Fitting an antibody to a DUF1659 protein

How could an antibody cover a greasy helical surface while also satisfying the polar groups beside it? That was the problem posed by this site on a DUF1659 domain-containing protein from Limosilactobacillus, where nonpolar side chains lay near a strand and loops bearing amides and acids.

The target sequence was: MQMVRNFKSAKIQLTLTNSEHPKGVKHPFNNIIEDVTNEQVAQFSAAIEMLTAEKCLDTDIIVTSQVAMNN

The starting antibody Fv was: VH: EVQLVESGGGLVQPGRSLRLSCTASGFTFPIYIIDWVRQAPGKGLEWVAEILSFPGIIHTEYAESVKGRFTISRDDSKSIVYLQMNSLRTEDTALYYCTRFGAAETPDSRGIVFDVWGKGTTVTVSS VL: DIQMTQSPSSVSASVGDRVTITCRASQSISSYLNWYQQKPGKAPKLLIYKASTLQSGVPSRFSGSGSGTDFTLTISSLQPEDFASYFCQQHFGGITTFGGGTKVEME

Predicted starting complex, target first:
């Protein structure tokens, strides 16, 4: 009897700061593909900083999986 | 110069399908976000769908009113965003705008706004 | 989803009047609220972003205020070119919603 994790969804949540919100505000980007790499996340965060003119303090990847029995 | 041009609108019967296209040009950022926003005759603006085009990250979101019926997609090689509209209903009748979601280009333009809009393409769903 | 309740739905006004339009969010959106103007047959045009910052080229008779859930757009002295529809918009939390709009009509 084995437990198997099946990917359901992922999202990226950036914490973006500016002078009004120095501790940051979280911005989600939903429905992200399963196989995102750390390099892609870093490049994405940098692109969002350019687009928004804000600084990214923190990046969270939130993955939801279903655990099922493989037997 | 940044431009968005919508096409593919028309008159269709309920239950049928239609595909809208949004052709993008002049983007200078490594990433762009494209949204569809619609406006029924004499009514307000309603957000429809959003796609983020970035290598290795494909983000889509949909308004609840269209989820399961509409699909937003992108052809990266052509800089075209599509809205596939299936199972059309009379309440889908609207002018459909394609718009870019991002910051303005000046240092005083902070925040996330719809900064570039097309002229829209009309979809009429009627018997 | 964050719901945006905009009021009034319409207002009849004369040149020179002060016009006030409000938006209420169903949960806090900090200051991430934008205001757009739309004239008949045209795409929306950004007026105010981040609740209170005027977009370049927007006349100073327009002002925005608010934070959290309650936001206001004010036209201090209505001009003939200001007869239009106005919409608030938020993208806090990754999903965009618009207020229902306010049509400002000549009395």
């Amino acid at each position: 009897m084995q437990m198997v994790r099946n990917f359901k969804s992922a999202k990226i949540q950036l914490t973006l700061t500016n002078s009004e919100h120095p501790k940051g505000v979280k911005h989600p980007f939903n429905n992200i593909i399963e196989d995102v790499t750390n390099e892609q996340v870093a490049q994405f965060s940098a692109a969002i900083e350019m687009l928004t003119a804000e600084k990214c303090l923190d990046t969270d990847i939130i993955v939801t999986s279903q655990v099922a029995m493989n037997n | 110069e940044v431009q968005l041009v919508e096409s593919g609108g028309g008159l269709v019967q309920p239950g049928r399908s239609l595909r809208l296209s949004c052709t993008a040009s002049g983007f200078t950022f490594p990433i762009y976000i494209i949204d569809w926003v619609r406006q029924a005759p004499g009514k307000g603006l309603e957000w429809v769908a959003e796609i983020l085009s970035f290598p290795g990250i494909i983000h889509t979101e949909y308004a609840e009113s269209v989820k399961g019926r509409f699909t937003i997609s992108r052809d990266d090689s052509k800089s075209i965003v599509y809205l596939q509209m299936n199972s059309l209903r009379t309440e889908d009748t609207a002018l459909y705008y394609c718009t870019r979601f991002g910051a303005a280009e000046t240092p005083d333009s902070r925040g996330i706004v719809f900064d570039v809009w097309g002229k829209g393409t009309t979809v009429t769903v009627s018997s | 989803d964050i719901q945006m309740t905009q009021s009034p739905s319409s207002v009849s006004a004369s040149v020179g009047d002060r016009v006030t339009i409000t938006c209420r969010a169903s949960q806090s959106i900090s200051s991430y609220l934008n205001w757009y103007q739309q004239k008949p047959g045209k795409a929306p045009k950004l007026l105010i972003y981040k609740a209170s910052t005027l977009q370049s080229g927007v006349p100073s008779r327009f002002s925005g205020s608010g934070s959290g859930t309650d936001f206001t757009l004010t036209i201090s002295s209505l001009q003939p070119e200001d007869f239009a529809s106005y919409f608030c918009q938020q993208h806090f939390g990754g999903i965009t919603t618009f207020g229902g709009g306010t049509k400002v009509e000549m009395e």

Numbering ran sequentially along each chain; I call antibody residues heavy or light. Both the structures and the binding outcomes drawn from them were computed, not measured.

At the start, heavy I31, L52, F54 and I57 gathered around target F44, heavy H59 hydrogen-bonded to the backbone of target N30, and light Y32 and F92 rested on target V25. Each mutant was built from, and compared with, the best design so far, which I call the parent sequence.

With heavy G102E and light S30G engineered in, the target was predicted to find the antibody an essentially unchanged partner. Heavy position 102 only grazed target L51, whether as glycine or glutamate, and light position 30 gave up a marginal touch on target H21. Heavy I57 also left target I12, at no evident cost. Neither replacement was kept.

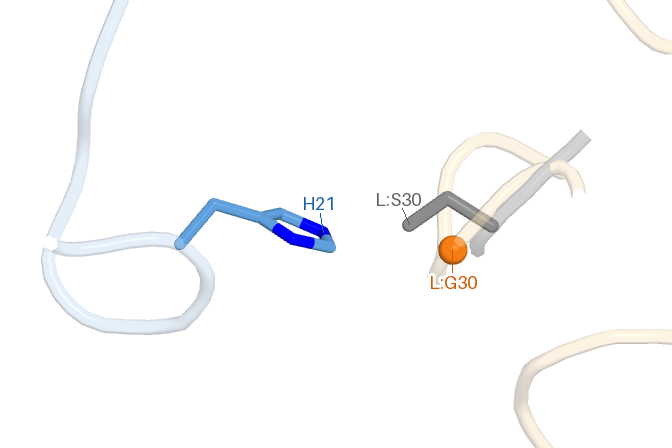
Light S30G is shown near target H21, with the old side chain gray, the new orange and the target blue, as in all close-ups. These views use one predicted model apiece and draw its polar contacts as dashes; the discussion ignores those that don't recur across predictions.

In this binder, heavy F54H with light F92R reduced predicted binding. Heavy F54 had lain against target Q43, F44 and A47, and light F92 against target V25. The mutant could not be placed reliably, so its contacts were unknown. More polar side chains plausibly suited those surfaces less well, but the two effects could not be separated.

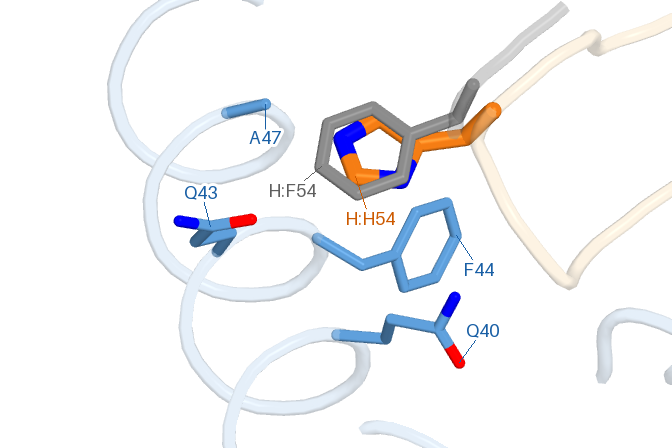
Heavy F54H is shown with target Q40, Q43, F44 and A47.

For modelled binding, the pair heavy F29S and G56I was beneficial. Heavy position 29 made no lasting contact before or after. Heavy G56 had only brushed target I33, V36 and Q40, whereas isoleucine packed against these and F44, and its backbone hydrogen-bonded to that of target I33. Heavy I58 gained a similar bond with target N31, and heavy I57 exchanged target I12 for F29 and N30. Filling this space may have settled the whole loop, though neither replacement was tested alone. Both entered the parent sequence.

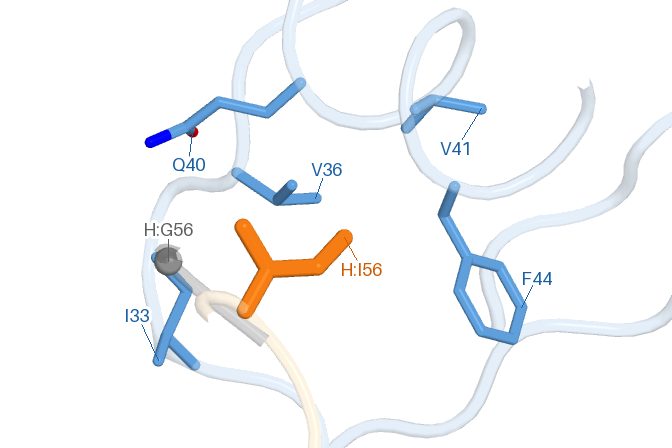
Heavy G56I is shown with target I33, V36, Q40, V41 and F44.

The mutant with heavy L52D and I56T looked like a worse binder than the parent sequence in the prediction. Heavy L52 had packed against target F29 and F44; aspartate scarcely reached F44. Threonine at heavy 56 traded the isoleucine's contacts for hydrogen bonds to target Q40 and Q43, and the antibody shifted. The new polar bonds apparently did not repay the lost nonpolar packing.

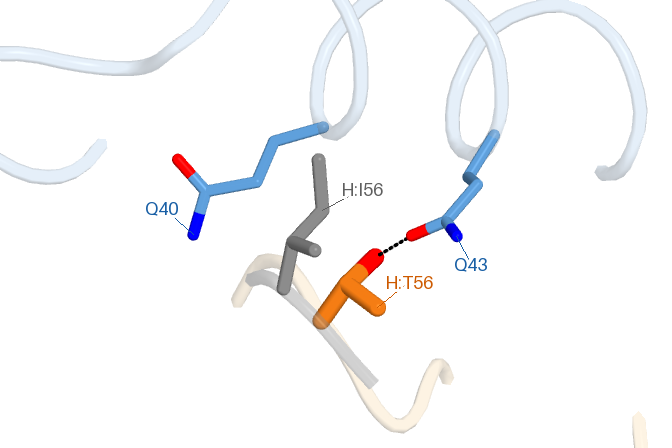
Heavy I56T is shown with target Q40 and Q43, the old binder laid onto the new pose.

Once the binder acquired heavy I56T and I57T, the complex was expected to be less stable. Heavy T56 offered only a hydrogen bond to target Q40. Heavy I57 had touched target F29, N30, I32 and F44, but threonine merely skimmed target I33. The antibody moved, and heavy I58 lost its backbone pairing with target N31. Threonine branches as isoleucine does, so the missing ingredient was probably hydrophobic bulk.

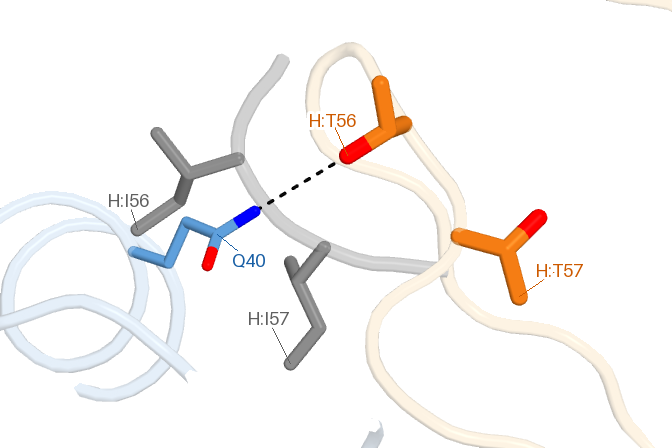
Heavy I56T and I57T are shown with target Q40, the old binder laid onto the new pose.

With heavy S53I and R110H built in, the target was predicted to hold the antibody about as tightly as before. Heavy position 53 had no steady contact either way. Heavy R110 had hydrogen-bonded to the backbone of target M50 and leaned on A53, and histidine kept only the latter contact. That bond therefore seemed dispensable here. The parent sequence stood.

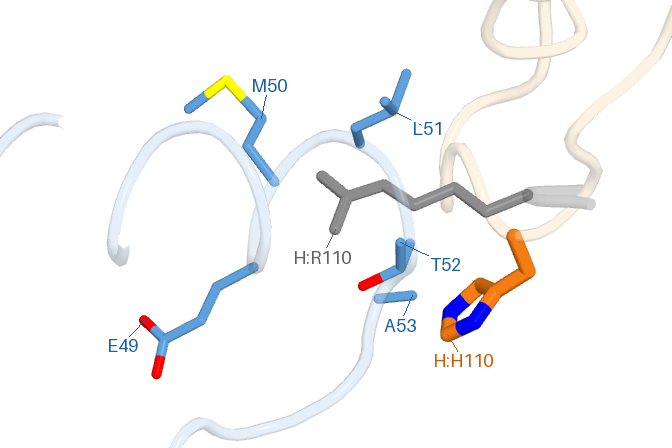
Heavy R110H is shown with target E49 through A53.

In this antibody, heavy H59F with R110M weakened computed binding. Heavy H59 had packed against target F29 and N30 and hydrogen-bonded to both the backbone and side chain of N30. Phenylalanine lacks the ring nitrogens for that, and methionine could not replace arginine's bond to target M50. Lost polar contacts were a reasonable guess, but no dependable pose emerged to confirm it.

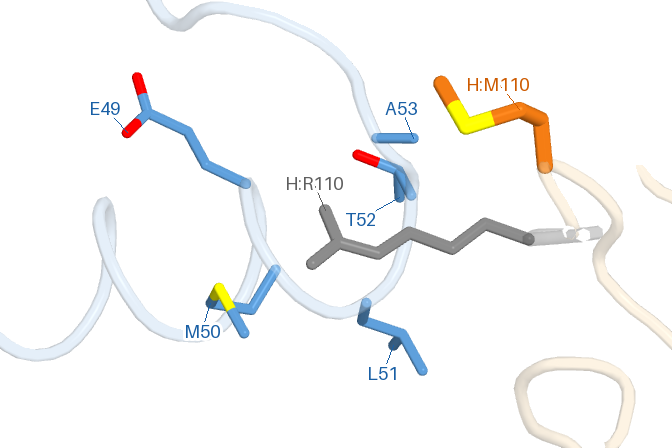
Heavy R110M is shown with target E49 through A53, the mutant laid onto the earlier design's pose.

For predicted binding, combining heavy I56A and A103F was detrimental. Alanine at heavy 56 reached only target Q40, giving up I33, V36 and F44, and the backbone pairings with target I33 and N31 disappeared as the antibody shifted. Phenylalanine at heavy 103 added target T52 to the existing L51 contact. I read this as further evidence that heavy 56 needed bulk, although the new ring could have contributed.

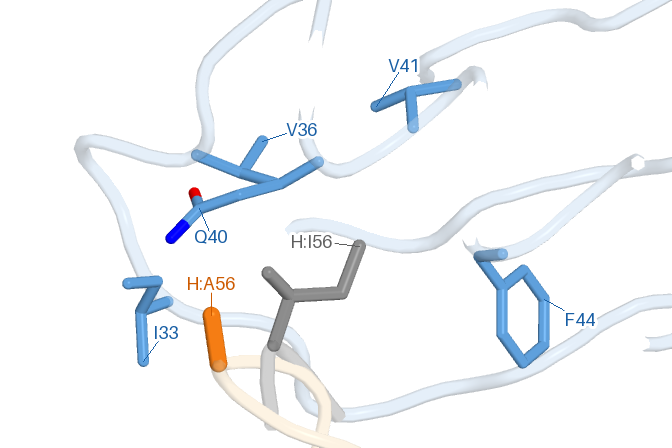
Heavy I56A is shown with target I33, V36, Q40, V41 and F44.

The heavy H59Q and A103V mutant was modelled as a poorer binder than the parent sequence. Glutamine preserved the hydrogen bond to the backbone of target N30, but lost histidine's side-chain bond there and its packing against F29 and N30. Valine touched target L51 just as alanine had, while heavy L52 lost target F44. Keeping the backbone bond was seemingly not enough to stand in for histidine.

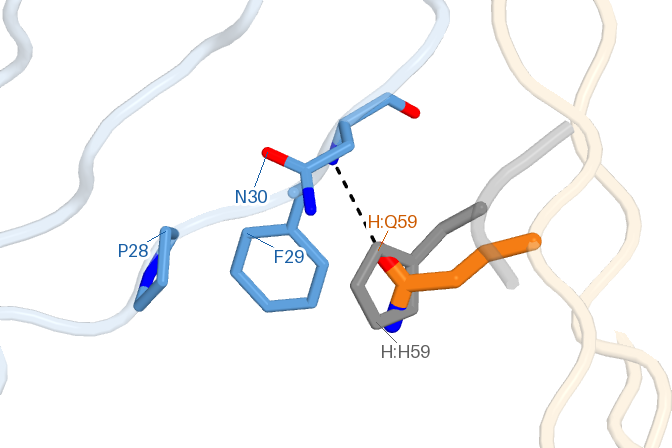
Heavy H59Q is shown with target P28, F29 and N30.

When the binder took on heavy I31M and light Y32K, the complex was predicted to be more stable. In the parent sequence, heavy I31 packed only against target I48; the longer, flexible methionine reached F44 and A47 as well. Light Y32 had hydrogen-bonded to target N18 and E54, and lysine instead formed a salt bridge with E54. Either broader packing or complementary charge could have outweighed the contacts lost by heavy L52 and light S30. Both replacements were carried forward.

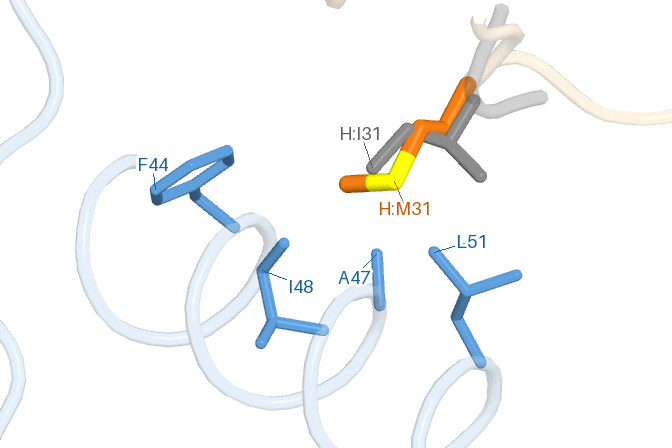
Heavy I31M is shown with target F44, A47, I48 and L51.

Given heavy L52F and light F92L, the target was expected to find the antibody a far looser partner. Heavy L52 had rested on target F29, and light F92 on target V25 and H27. The mutant found no trustworthy placement. Both positions stayed hydrophobic, so shape may have mattered, through crowding at the first or lost coverage at the second.

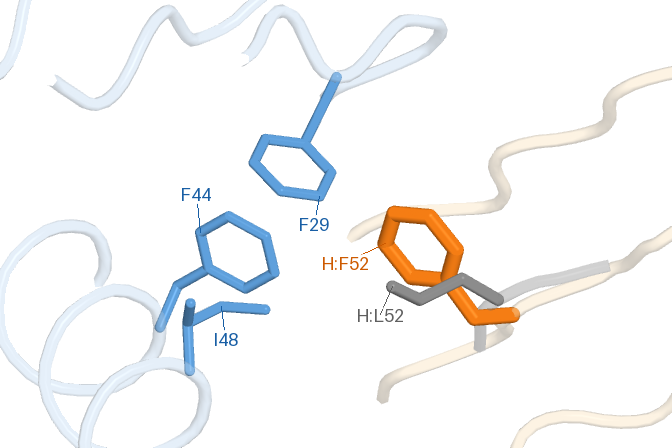
Heavy L52F is shown with target F29, F44 and I48, the mutant laid onto the earlier design's pose.

In this binder, heavy I33V with light S30D lowered predicted affinity. Heavy position 33 remained at the fringe of target L51. Aspartate at light 30 retained serine's contact with target E20 and hydrogen bond to H21, but put a negative charge beside that glutamate. Repulsion was a likely cost, although heavy I58 also lost its bonds to target N31, and heavy L52 its contact with target F29.

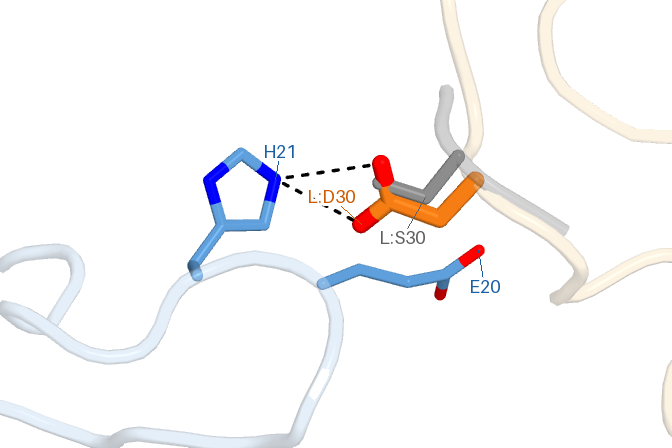
Light S30D is shown with target E20 and H21.

For computed binding, heavy H59F together with R110Y was severely detrimental. Histidine and arginine had bonded to the backbone at target N30 and M50, respectively, and the mutant had no credible pose. Phenylalanine again removed the polar atoms at heavy 59, but with a different companion replacement and parent sequence, the steeper fall could not be assigned to tyrosine alone.

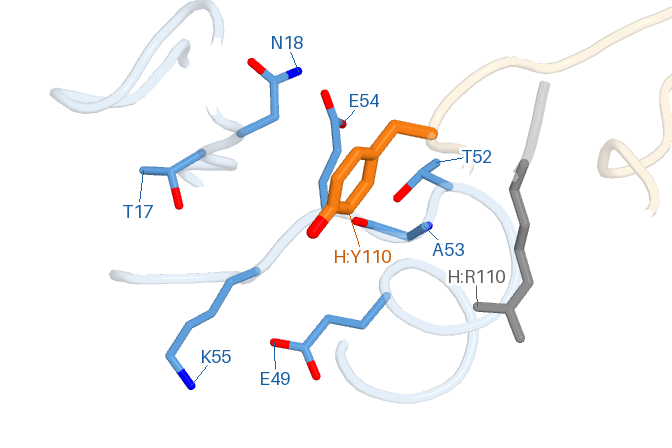
Heavy R110Y is shown with target T17, N18, E49 and T52 through K55, the mutant laid onto the earlier design's pose.

The mutant carrying heavy M31V and H59Y looked, by prediction, like a far worse binder than the parent sequence. Its placement was too uncertain to read contacts from. Valine was probably too short to span target F44, A47 and I48 as methionine had, and tyrosine perhaps too large to reproduce histidine's fit at target F29 and N30.

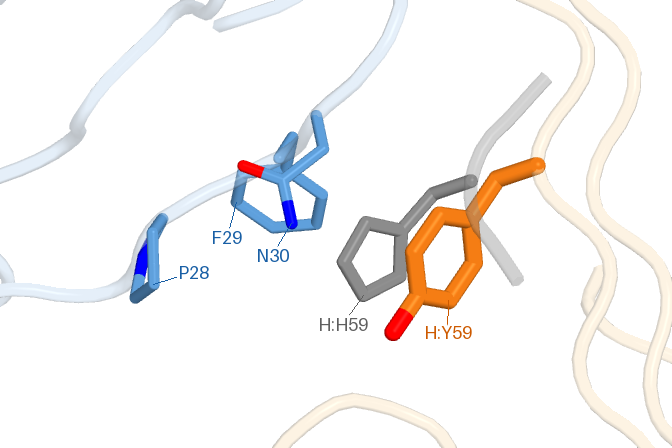
Heavy H59Y is shown with target P28, F29 and N30.

After the binder acquired heavy I58Q and light G93T, the modelled complex was more stable. Heavy position 58 bonded to target N31 through its backbone, and glutamine did so just as isoleucine had. Light G93 had made no steady contact, while threonine lightly touched target V25, K26 and H27. Heavy L52 regained target F44. These small changes did not clearly explain the gain. Both replacements joined the parent sequence.

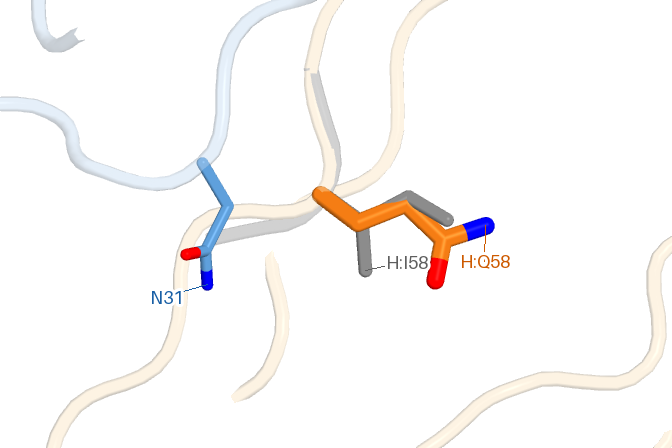
Heavy I58Q is shown with target N31.

With heavy F54L and R110N introduced, the target was predicted to find the antibody a much looser partner. Leucine kept target F44 but lost the ring's contacts with Q43 and A47, and heavy M31 and L52 both came away from target F44. Asparagine kept target A53 without the bond to M50. Since histidine had shed that bond without apparent harm, I suspected mainly the thinner packing on the helix.

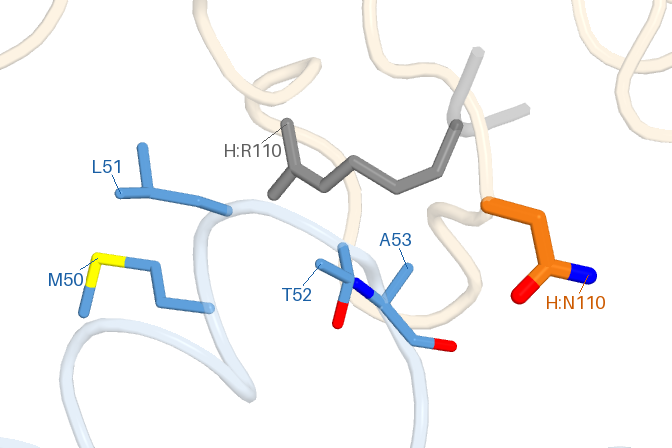
Heavy R110N is shown with target M50, L51, T52 and A53.

The best design overall thus carried heavy F29S, I31M, G56I and I58Q with light Y32K and G93T. It was predicted to bind far better than the starting antibody, with moderate confidence in the modelled interface.

Its sequence was: VH: EVQLVESGGGLVQPGRSLRLSCTASGFTSPMYIIDWVRQAPGKGLEWVAEILSFPIIQHTEYAESVKGRFTISRDDSKSIVYLQMNSLRTEDTALYYCTRFGAAETPDSRGIVFDVWGKGTTVTVSS VL: DIQMTQSPSSVSASVGDRVTITCRASQSISSKLNWYQQKPGKAPKLLIYKASTLQSGVPSRFSGSGSGTDFTLTISSLQPEDFASYFCQQHFTGITTFGGGTKVEME

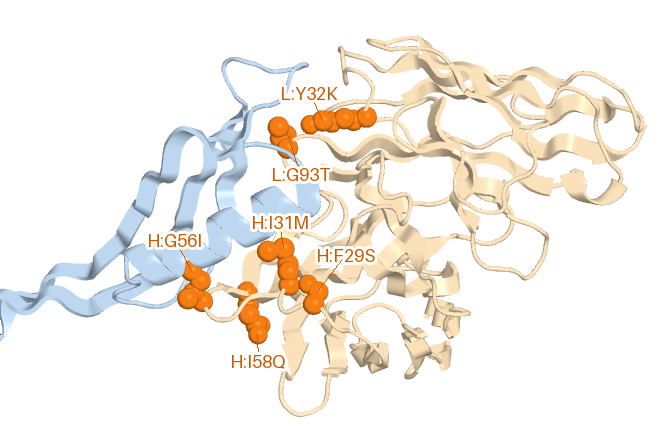
The whole final complex is shown with the target pale blue, the binder pale orange and side chains that differ from the start as orange spheres.

What, then, did this target want? The predictions favored a fitted hydrophobic cluster around target F44 and its neighbors: methionine at heavy 31, leucine at 52, phenylalanine at 54 and isoleucines at 56 and 57. Beside it, they favored backbone pairing from heavy 56 and 58 to target I33 and N31, and histidine at heavy 59, which could both pack and hydrogen-bond at target N30. At the rim, the preferred design placed lysine at light 32 against target E54, kept phenylalanine at light 92, and covered target L51 through A53 with heavy R110 and I112, though histidine seemed tolerable at heavy 110.

The predictions disfavored mutants that made the cluster smaller or more polar, enlarged heavy 52, replaced heavy H59 or set an acid beside target E20. Because replacements always came in pairs, each preference remained an inference, best supported at heavy 56 and 59, where several mutants pointed the same way.